# Substitutions in a minibinder against CoA pyrophosphatase

The binder covered a broad, largely hydrophobic surface of CoA pyrophosphatase from an Acidobacteriota bacterium. Strands formed a nonpolar patch, proline-bearing loops flanked it, and the site extended to the start of a helix and a further strand, with charged residues scattered along the way.

Target sequence: MNQFDLWCERLATRLIPLGELAIEPERIAQAAVTLILRPHVDGAEAFIIKRAEHPRDPWSGHLALPGGRADATDEDLRATAVREVWEEIGVRLDGGFLGRLPKLAPNSPRLPRIEITPFVAVAPAAFDLRLNYEVAASFWVSVPELKVTGMSAQFTITLDGEEKSWPAYPSEGGPIWGITGRILSDFLRLV

Starting design, a three-helix minibinder of 64 residues: GPTVEDLDLIDLEMIFRFMAPDDPRYQKFLKENSEVLKQIIRIVMAVLLSPETSERIIRFIFNE

The predicted pose of the binder on its target:
């Protein structure tokens, strides 16, 4: 067994086991995203997409993990993750799931109920990338580099003449913040 | 009513990115918070896109 396989085995013992994946659309809106990992010198890399700009999506153009909302054809949230990765990047994740990270949901009860389930998976040997219209670009980020840099970059907006900033991971594609930044932070605590 | 500072941008990211446009819970949220959400979209989109694109997104989302 090579070093990456041993690393993945250790990671899998620390991930949340695959479970509680039922899709219950009348109770809560649900989506899945996938942190895809591959071996690299000195460790692992994580797969990041840049979402295409879309005139109907105010959060388009951000760096993200592949994924999307559950639909009626999905047997469970793992099926959602597999389908979304296939649709967005042309990759089949049939057997590489290691586990999941904590689900994300809005903190306020006055907001609509939605939950995001982040999966962690190993890239298949056949990683023949074919981006669809929803994905403008993709790249791999070094896990050891993310650990070293931490959230040393910023995502900044101007609100009513005042600047507001959120910490972000630096990357070749720009700052990784928001949902994706939070998921990366949860992941990095395990490795 | 609520202000831009009362709403968590990461929570809004979840809602705008992943809720189906026809979900009644999402549509209710849009109606009840329309003016503050338009303000937030204008601010966020100014970082990412153009003011013209931000206004097109607002017209689409709020049917205006």
């Amino acid at each position: 067994m090579n070093q990456f396989d041993l690393w993945c085995e250790r990671l899998a013992t620390r991930l949340i086991p695959l479970g509680e994946l039922a899709i219950e659309p009348e109770r809560i809106a649900q989506a899945a995203v996938t942190l895809i990992l591959r071996p690299h010198v000195d460790g692992a890399e994580a797969f990041i997409i840049k979402r295409a700009e879309h005139p109907r999506d105010p959060w388009s153009g951000h760096l993200a993990l592949p994924g999307g909302r559950a639909d009626a054809t999905d047997e469970d949230l793992r099926a959602t993750a597999v389908r979304e990765v296939w649709e967005e990047i042309g990759v089949r994740l049939d057997g590489g799931f290691l586990g999941r990270l904590p689900k994300l949901a809005p903190n306020s009860p006055r907001l609509p109920r939605i939950e995001i389930t982040p999966f962690v998976a190993v890239a298949p040997a056949a990683f023949d990338l074919r981006l669809n219209y929803e994905v403008a670009a993709s790249f791999w980020v070094s896990v050891p580099e993310l650990k070293v840099t931490g959230m040393s970059a910023q995502f900044t907006i101007t609100l009513d003449g005042e600047e507001k900033s959120w910490p972000a991971y630096p990357s070749e594609g720009g700052p990784i913040w928001g949902i994706t930044g939070r998921i990366l932070s949860d992941f990095l605590r395990l490795v | 009513g609520p202000t831009v500072e009362d709403l968590d941008l990461i929570d809004l990211e979840m809602i705008f990115r992943f809720m189906a446009p026809d979900d009644p819970r999402y549509q209710k949220f849009l109606k009840e918070n329309s003016e503050v959400l338009k303000q937030i979209i204008r601010i966020v989109m100014a970082v990412l896109l153009s003011p013209e694109t931000s206004e097109r997104i607002i017209r689409f989302i709020f049917n205006e």

In the binder's first helix, Met14 and Phe18 lay against the patch around target Ile116, while Glu13, Phe16 and Arg17 met target Trp59. The second helix reached the target strand running from Phe155 to Leu159, and the third lay along the target loop from Pro55 to Pro58.

Every structure and every verdict on binding here was computed, not measured.

## 1. D11E

Predicted engagement of the target by the D11E variant was essentially unchanged. In the binder's first helix, Asp11 had rested against target Pro106 and Leu111 and hydrogen-bonded to the backbone of Asn107. Glutamate, with the same charge and an extra methylene, kept all of these interactions, which suggests there was room for a slightly longer acid. The starting design remained the best design so far.

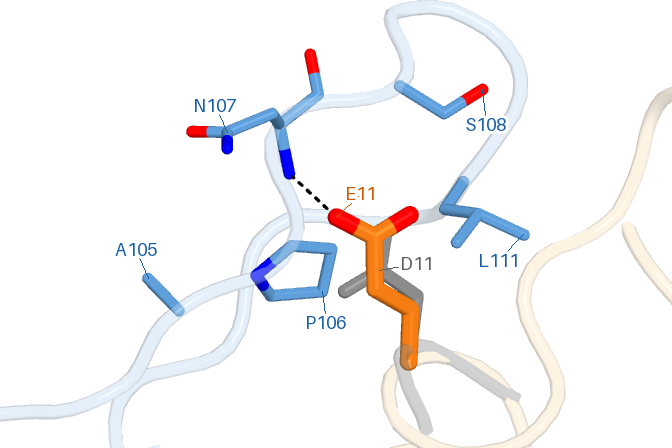
D11E beside target Pro106, Asn107 and Leu111, with the old side chain in gray, the new one in orange and target residues in blue. In every panel, a dashed line is a polar contact in that particular model; the description keeps to bonds found in a majority of the models.

## 2. I43F

After I43F, the modelled interface was plausibly as stable as before. Ile43, in the binder's second helix, had touched target Ile157 and Leu159. Phenylalanine kept only Leu159, while binder Val44 shifted from target Trp59 to Ile157. The bulkier ring seemed to rearrange the packing without improving it, and it was not kept.

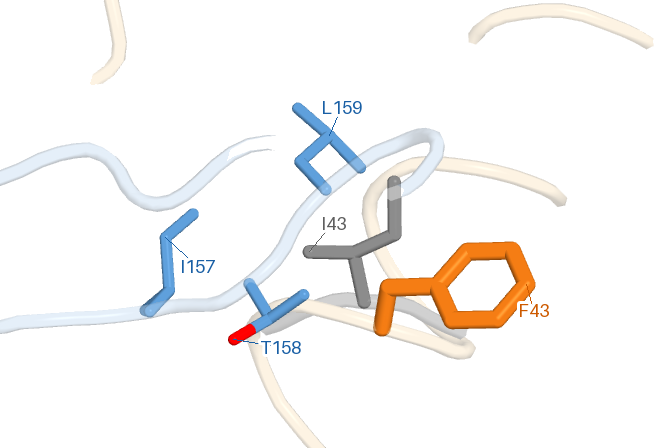
I43F beside target Ile157, Thr158 and Leu159.

## 3. V44L

The computed effect of V44L on binding, judged against the best design so far, was neutral. Val44, in the binder's second helix, had leaned on target Trp59, and the longer leucine also reached Phe155 and Trp177. Aromatic surroundings generally suit leucine, yet the added contact brought no evident benefit, so valine stayed.

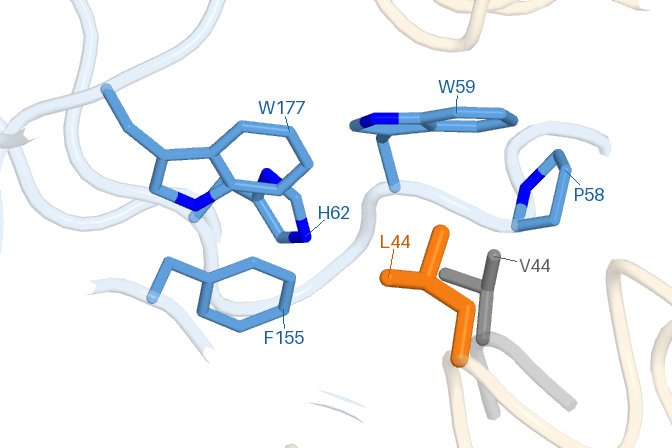
V44L among target Trp59, Phe155 and Trp177.

## 4. P21Q

With P21Q, affinity for the target was expected to stay put. Pro21, in the loop after the binder's first helix, had only grazed target Arg69. Glutamine lay against target Arg56 and hydrogen-bonded to it, but binder Arg25 lost its bond to the backbone of target Pro25. These changes may have offset each other, and the substitution was set aside.

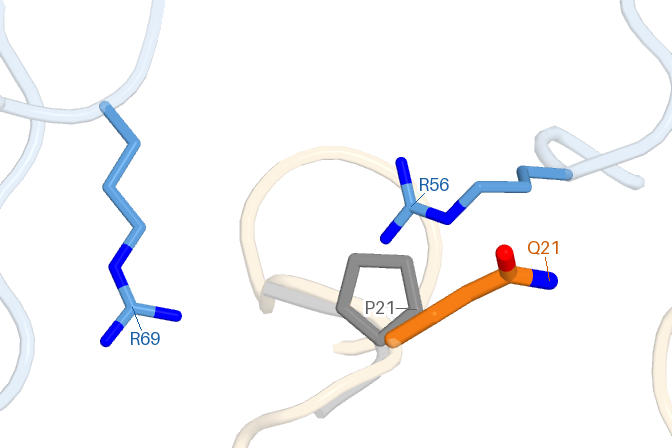
P21Q with target Arg56 and Arg69.

## 5. R25M

The predicted outcome of R25M was no real change in binding. Arg25, in the binder's second helix, had hydrogen-bonded to the backbone of target Pro25 and touched Ile28. Methionine, whose side chain cannot donate such a bond, merely brushed target Pro112. The arginine's contacts thus appeared dispensable, though there was no advantage in replacing it.

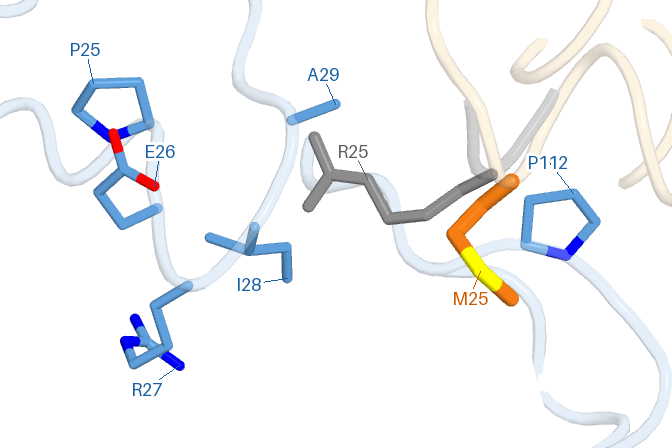
R25M near target Pro25, Ile28 and Pro112.

## 6. L7D

The L7D variant was predicted to engage the target about as well as before. Leu7, just ahead of the binder's first helix, had scarcely reached target Leu111. Aspartate formed a hydrogen bond with target Asn107 and a salt bridge with Arg182. Polar groups must shed water to pair up, a cost that may have cancelled the gain. Leucine was retained.

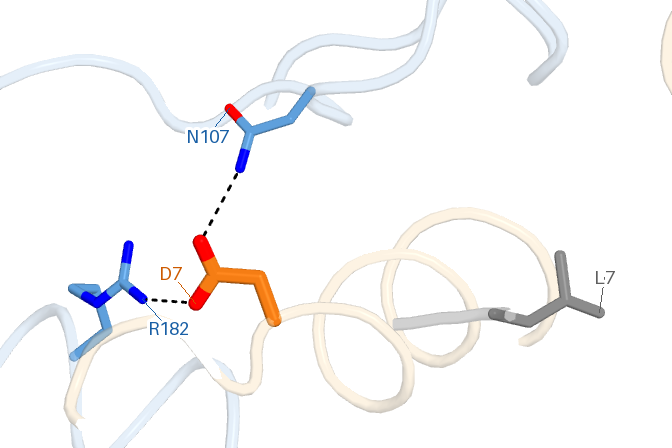
L7D with target Asn107 and Arg182, the old binder overlaid on the new pose.

## 7. I15F

I15F left the modelled interface about as stable as it had been. Ile15, in the binder's first helix, had sat against target Leu111 and Pro112. Phenylalanine held both and added Ile114, while binder Met19 lost touch with target Ala29. Either hydrophobic shape seemed acceptable here, and the design kept isoleucine.

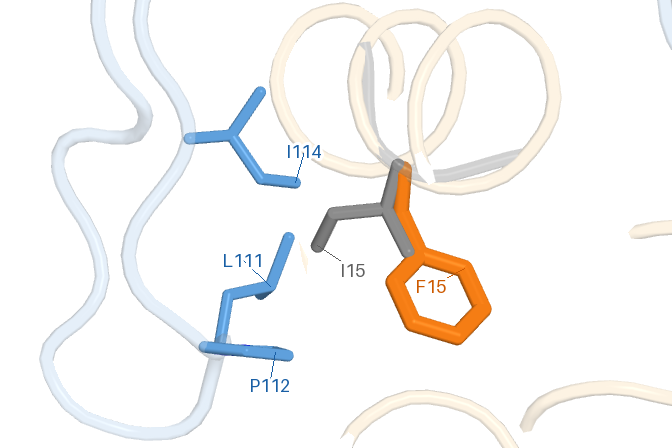
I15F beside target Leu111, Pro112 and Ile114.

## 8. I10L

Against the best design so far, I10L had a neutral effect on predicted binding. Ile10, in the binder's first helix, had contacted target Gly178 and Ile179 at the start of a helix. Leucine kept Ile179 and exchanged Gly178 for Arg182. The two isomers probably buried similar amounts of surface, and the substitution was not carried forward.

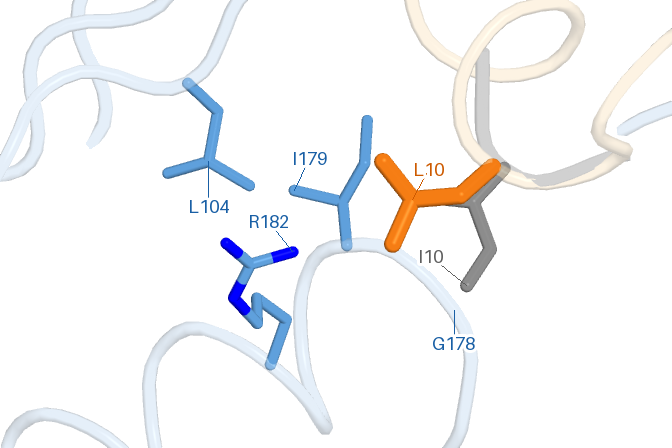
I10L near target Gly178, Ile179 and Arg182.

## 9. Q39N

Following Q39N, affinity was predicted to hold steady. Gln39, in the binder's second helix, had hydrogen-bonded to target Asp160, whereas the shorter asparagine made no lasting contact with the target. That bond apparently contributed little, perhaps because water could replace it. Glutamine stayed.

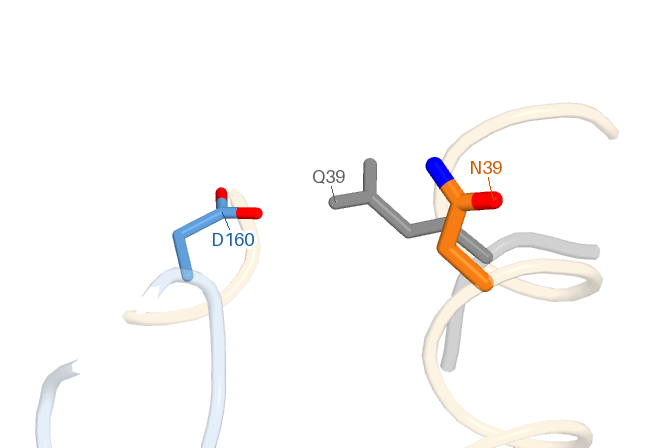
Q39N with target Asp160.

## 10. F18Q

The outcome of F18Q was a large loss of predicted binding. Phe18, at the end of the binder's first helix, had nestled against target Ala31, Val33, Gly68 and Ile116. Glutamine still reached Ala31 and Ile116 and picked up Ile114, but lost Val33 and Gly68.

The likely explanation is that a flexible, polar amide filled this nonpolar patch less well than a flat ring, and found no hydrogen-bond partner there to make up for leaving water. The substitution was rejected.

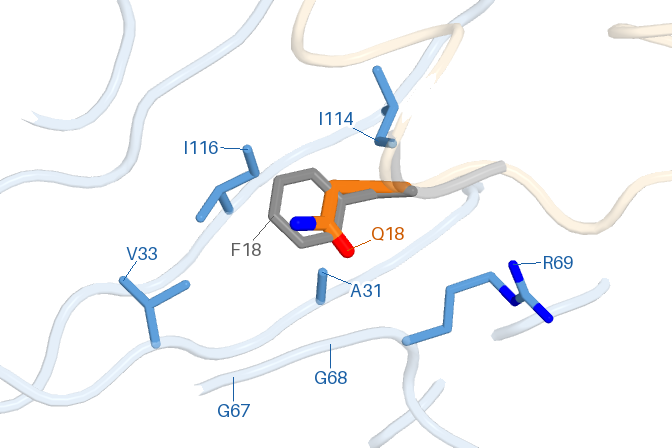
F18Q among target Ala31, Val33, Gly68, Ile114 and Ile116.

## 11. V4R

Modelled engagement of the target persisted much as before in the V4R variant. Val4, near the binder's N-terminus, had touched target Leu159, and arginine instead formed a salt bridge with neighbouring Asp160. Swapping a small hydrophobic contact for a charge pair looked like an even trade, and valine was retained.

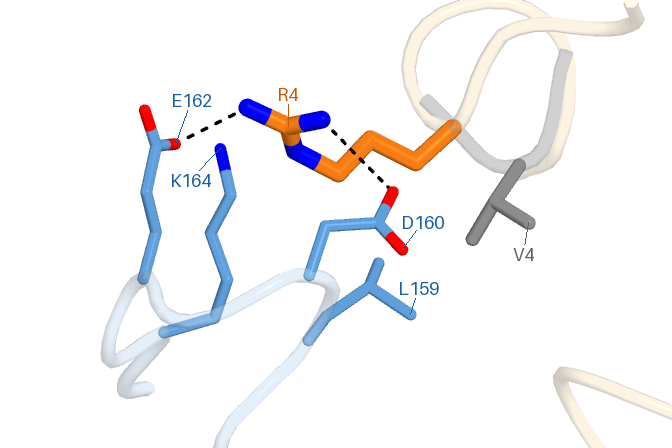
V4R beside target Leu159 and Asp160.

## 12. F16N

The computed interface after F16N was plausibly less stable. Phe16, in the binder's first helix, had pressed against target Pro58 and Trp59. Asparagine still touched both and added a hydrogen bond to Asp57, while binder Val47 lost contact with target Phe155. Proline and tryptophan rings pair well with a broad aromatic face, and the new bond probably could not compensate for its removal. Phenylalanine stayed.

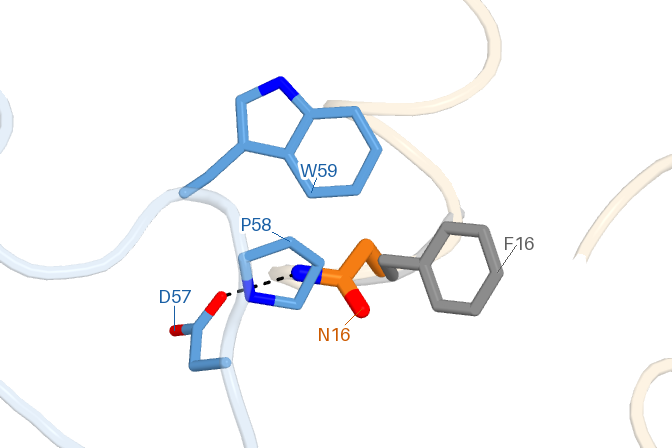
F16N with target Asp57, Pro58 and Trp59.

## 13. F60G

The effect of F60G on predicted binding was an improvement over the best design so far. Phe60, in the binder's third helix, had rested on target Arg56, while glycine only skimmed target Pro55 and Arg56. Other contacts shifted: binder Leu48 gained target Gly61, binder Thr53 replaced Leu49 against target Glu53, and binder Ile57 moved from target Pro58 to Arg56.

Glycine usually destabilizes helices, but removing the ring may have let this one settle more comfortably along the target loop. F60G was carried forward.

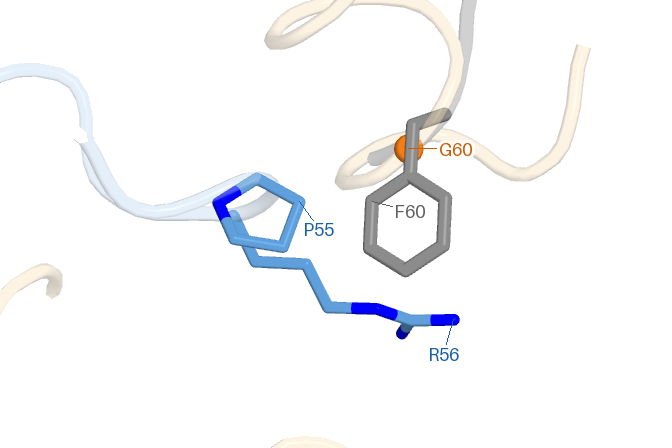
F60G beside target Pro55 and Arg56.

## 14. D23E

With D23E added to the F60G design, affinity was expected to decrease. Asp23, in the loop between the binder's first two helices, had only brushed target Ala29, and glutamate made no persistent contact. Elsewhere, binder Phe18, Arg25 and Leu48 lost target Ile179, Ile28 and Gly61, respectively.

The residue's own contacts do not explain the result. Aspartate often stabilizes turns and helix starts, so an indirect effect on the binder's shape is possible. The substitution was dropped.

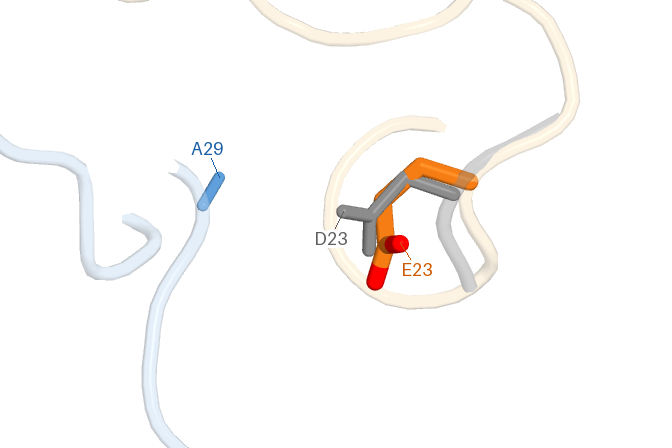
D23E with target Ala29.

## 15. D11Y

D11Y resulted in a predicted loss of binding. Tyrosine at this first-helix position of the binder kept the contacts with target Pro106 and Leu111 and added Ala105, but lacked aspartate's hydrogen bond to the backbone of Asn107. Glutamate had preserved that bond and been tolerated, so the site may prefer a modestly sized acid to a bulky, neutral ring. Aspartate stayed.

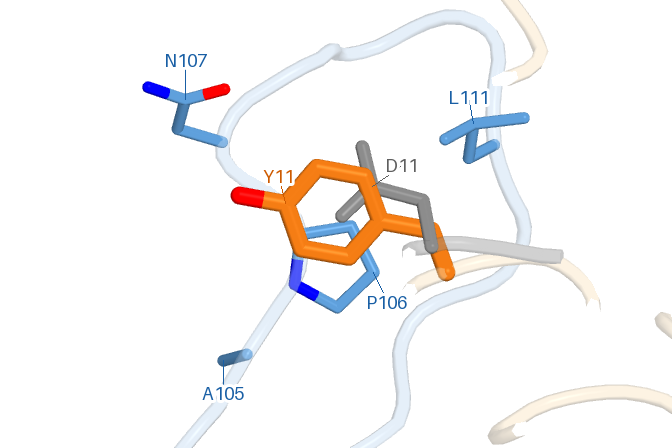
D11Y near target Ala105, Pro106, Asn107 and Leu111.

## 16. I43A

Predicted engagement of the target intensified in the I43A variant. Alanine, in the binder's second helix, touched target Ile157 and Leu159 just as isoleucine had. Relative to the F60G design, binder Gln39 gained contact with target Leu159 and a hydrogen bond to Asp160, and binder Leu9 reached target Trp59.

Alanine favors helices more than branched isoleucine does, and may also have allowed a closer approach to the strand. Phenylalanine had been neutral here, so bulk seemed tolerable but unnecessary. I43A joined F60G in the best design so far.

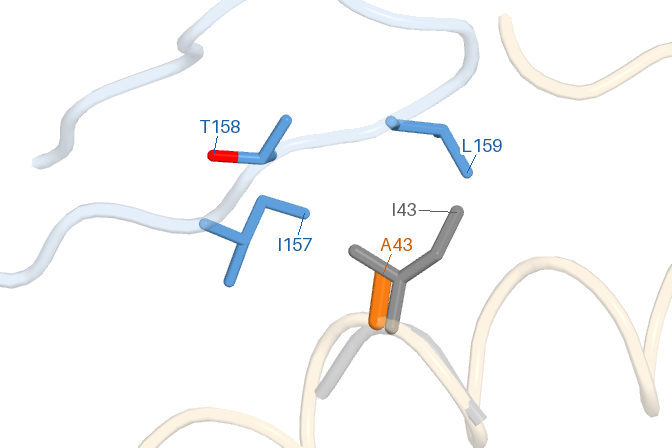
I43A beside target Ile157, Thr158 and Leu159.

## 17. V44L

With V44L, now made alongside F60G and I43A, the modelled interface was plausibly as stable as before. Where the binder's valine had touched only target Trp59, leucine also reached Pro58, Phe155 and Trp177. However, binder Ala43 lost target Ile157, and the salt bridge between binder Arg56 and target Glu53 disappeared. Gains and losses may have balanced, and valine again stayed.

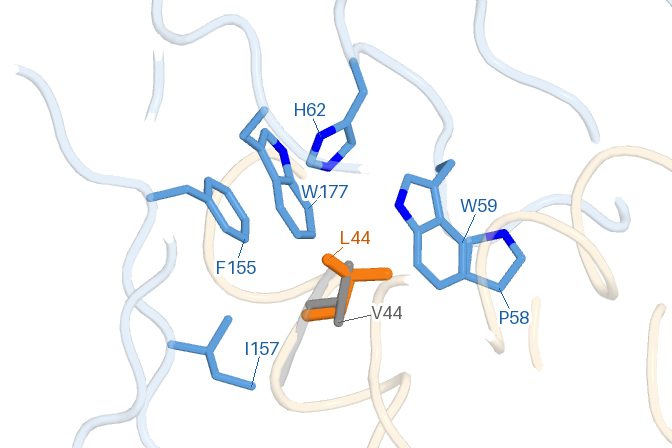
V44L among target Pro58, Trp59, Phe155 and Trp177.

## The resulting design and the target's preferences

The best design overall carried I43A and F60G. It ranked far above the start in predicted binding, and its interface was modelled with confidence.

Final sequence: GPTVEDLDLIDLEMIFRFMAPDDPRYQKFLKENSEVLKQIIRAVMAVLLSPETSERIIRGIFNE

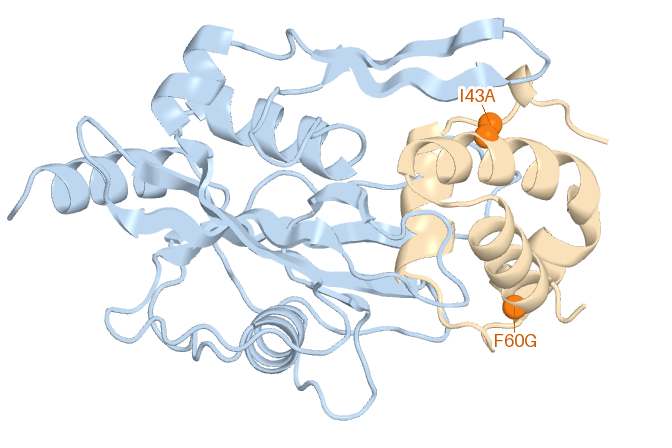
The whole final complex, with the target in pale blue, the binder in pale orange and the I43A and F60G positions as orange spheres.

The predictions favor a binder anchored by aromatic side chains on its first helix: above all Phe18, against target Ala31, Val33, Gly68 and Ile116, and then Phe16, against target Pro58 and Trp59. Binder Glu13 and Met14 also lay within the interface, but were never varied. Position 11 of the binder accepted either acid, positions 10, 15 and 44 accepted the hydrophobic alternatives tried, and loop position 23 did better with aspartate than glutamate.

On the other helices, the predictions favor small residues: alanine at binder position 43, facing target Ile157 and Leu159, and glycine at position 60, whose backbone hydrogen-bonded to target Arg56 in the final model. New polar contacts from binder positions 4, 7 and 21 brought no predicted advantage. The changes to avoid, by these predictions, are polar amides in place of the aromatic anchors, tyrosine at position 11 and a longer acid at position 23.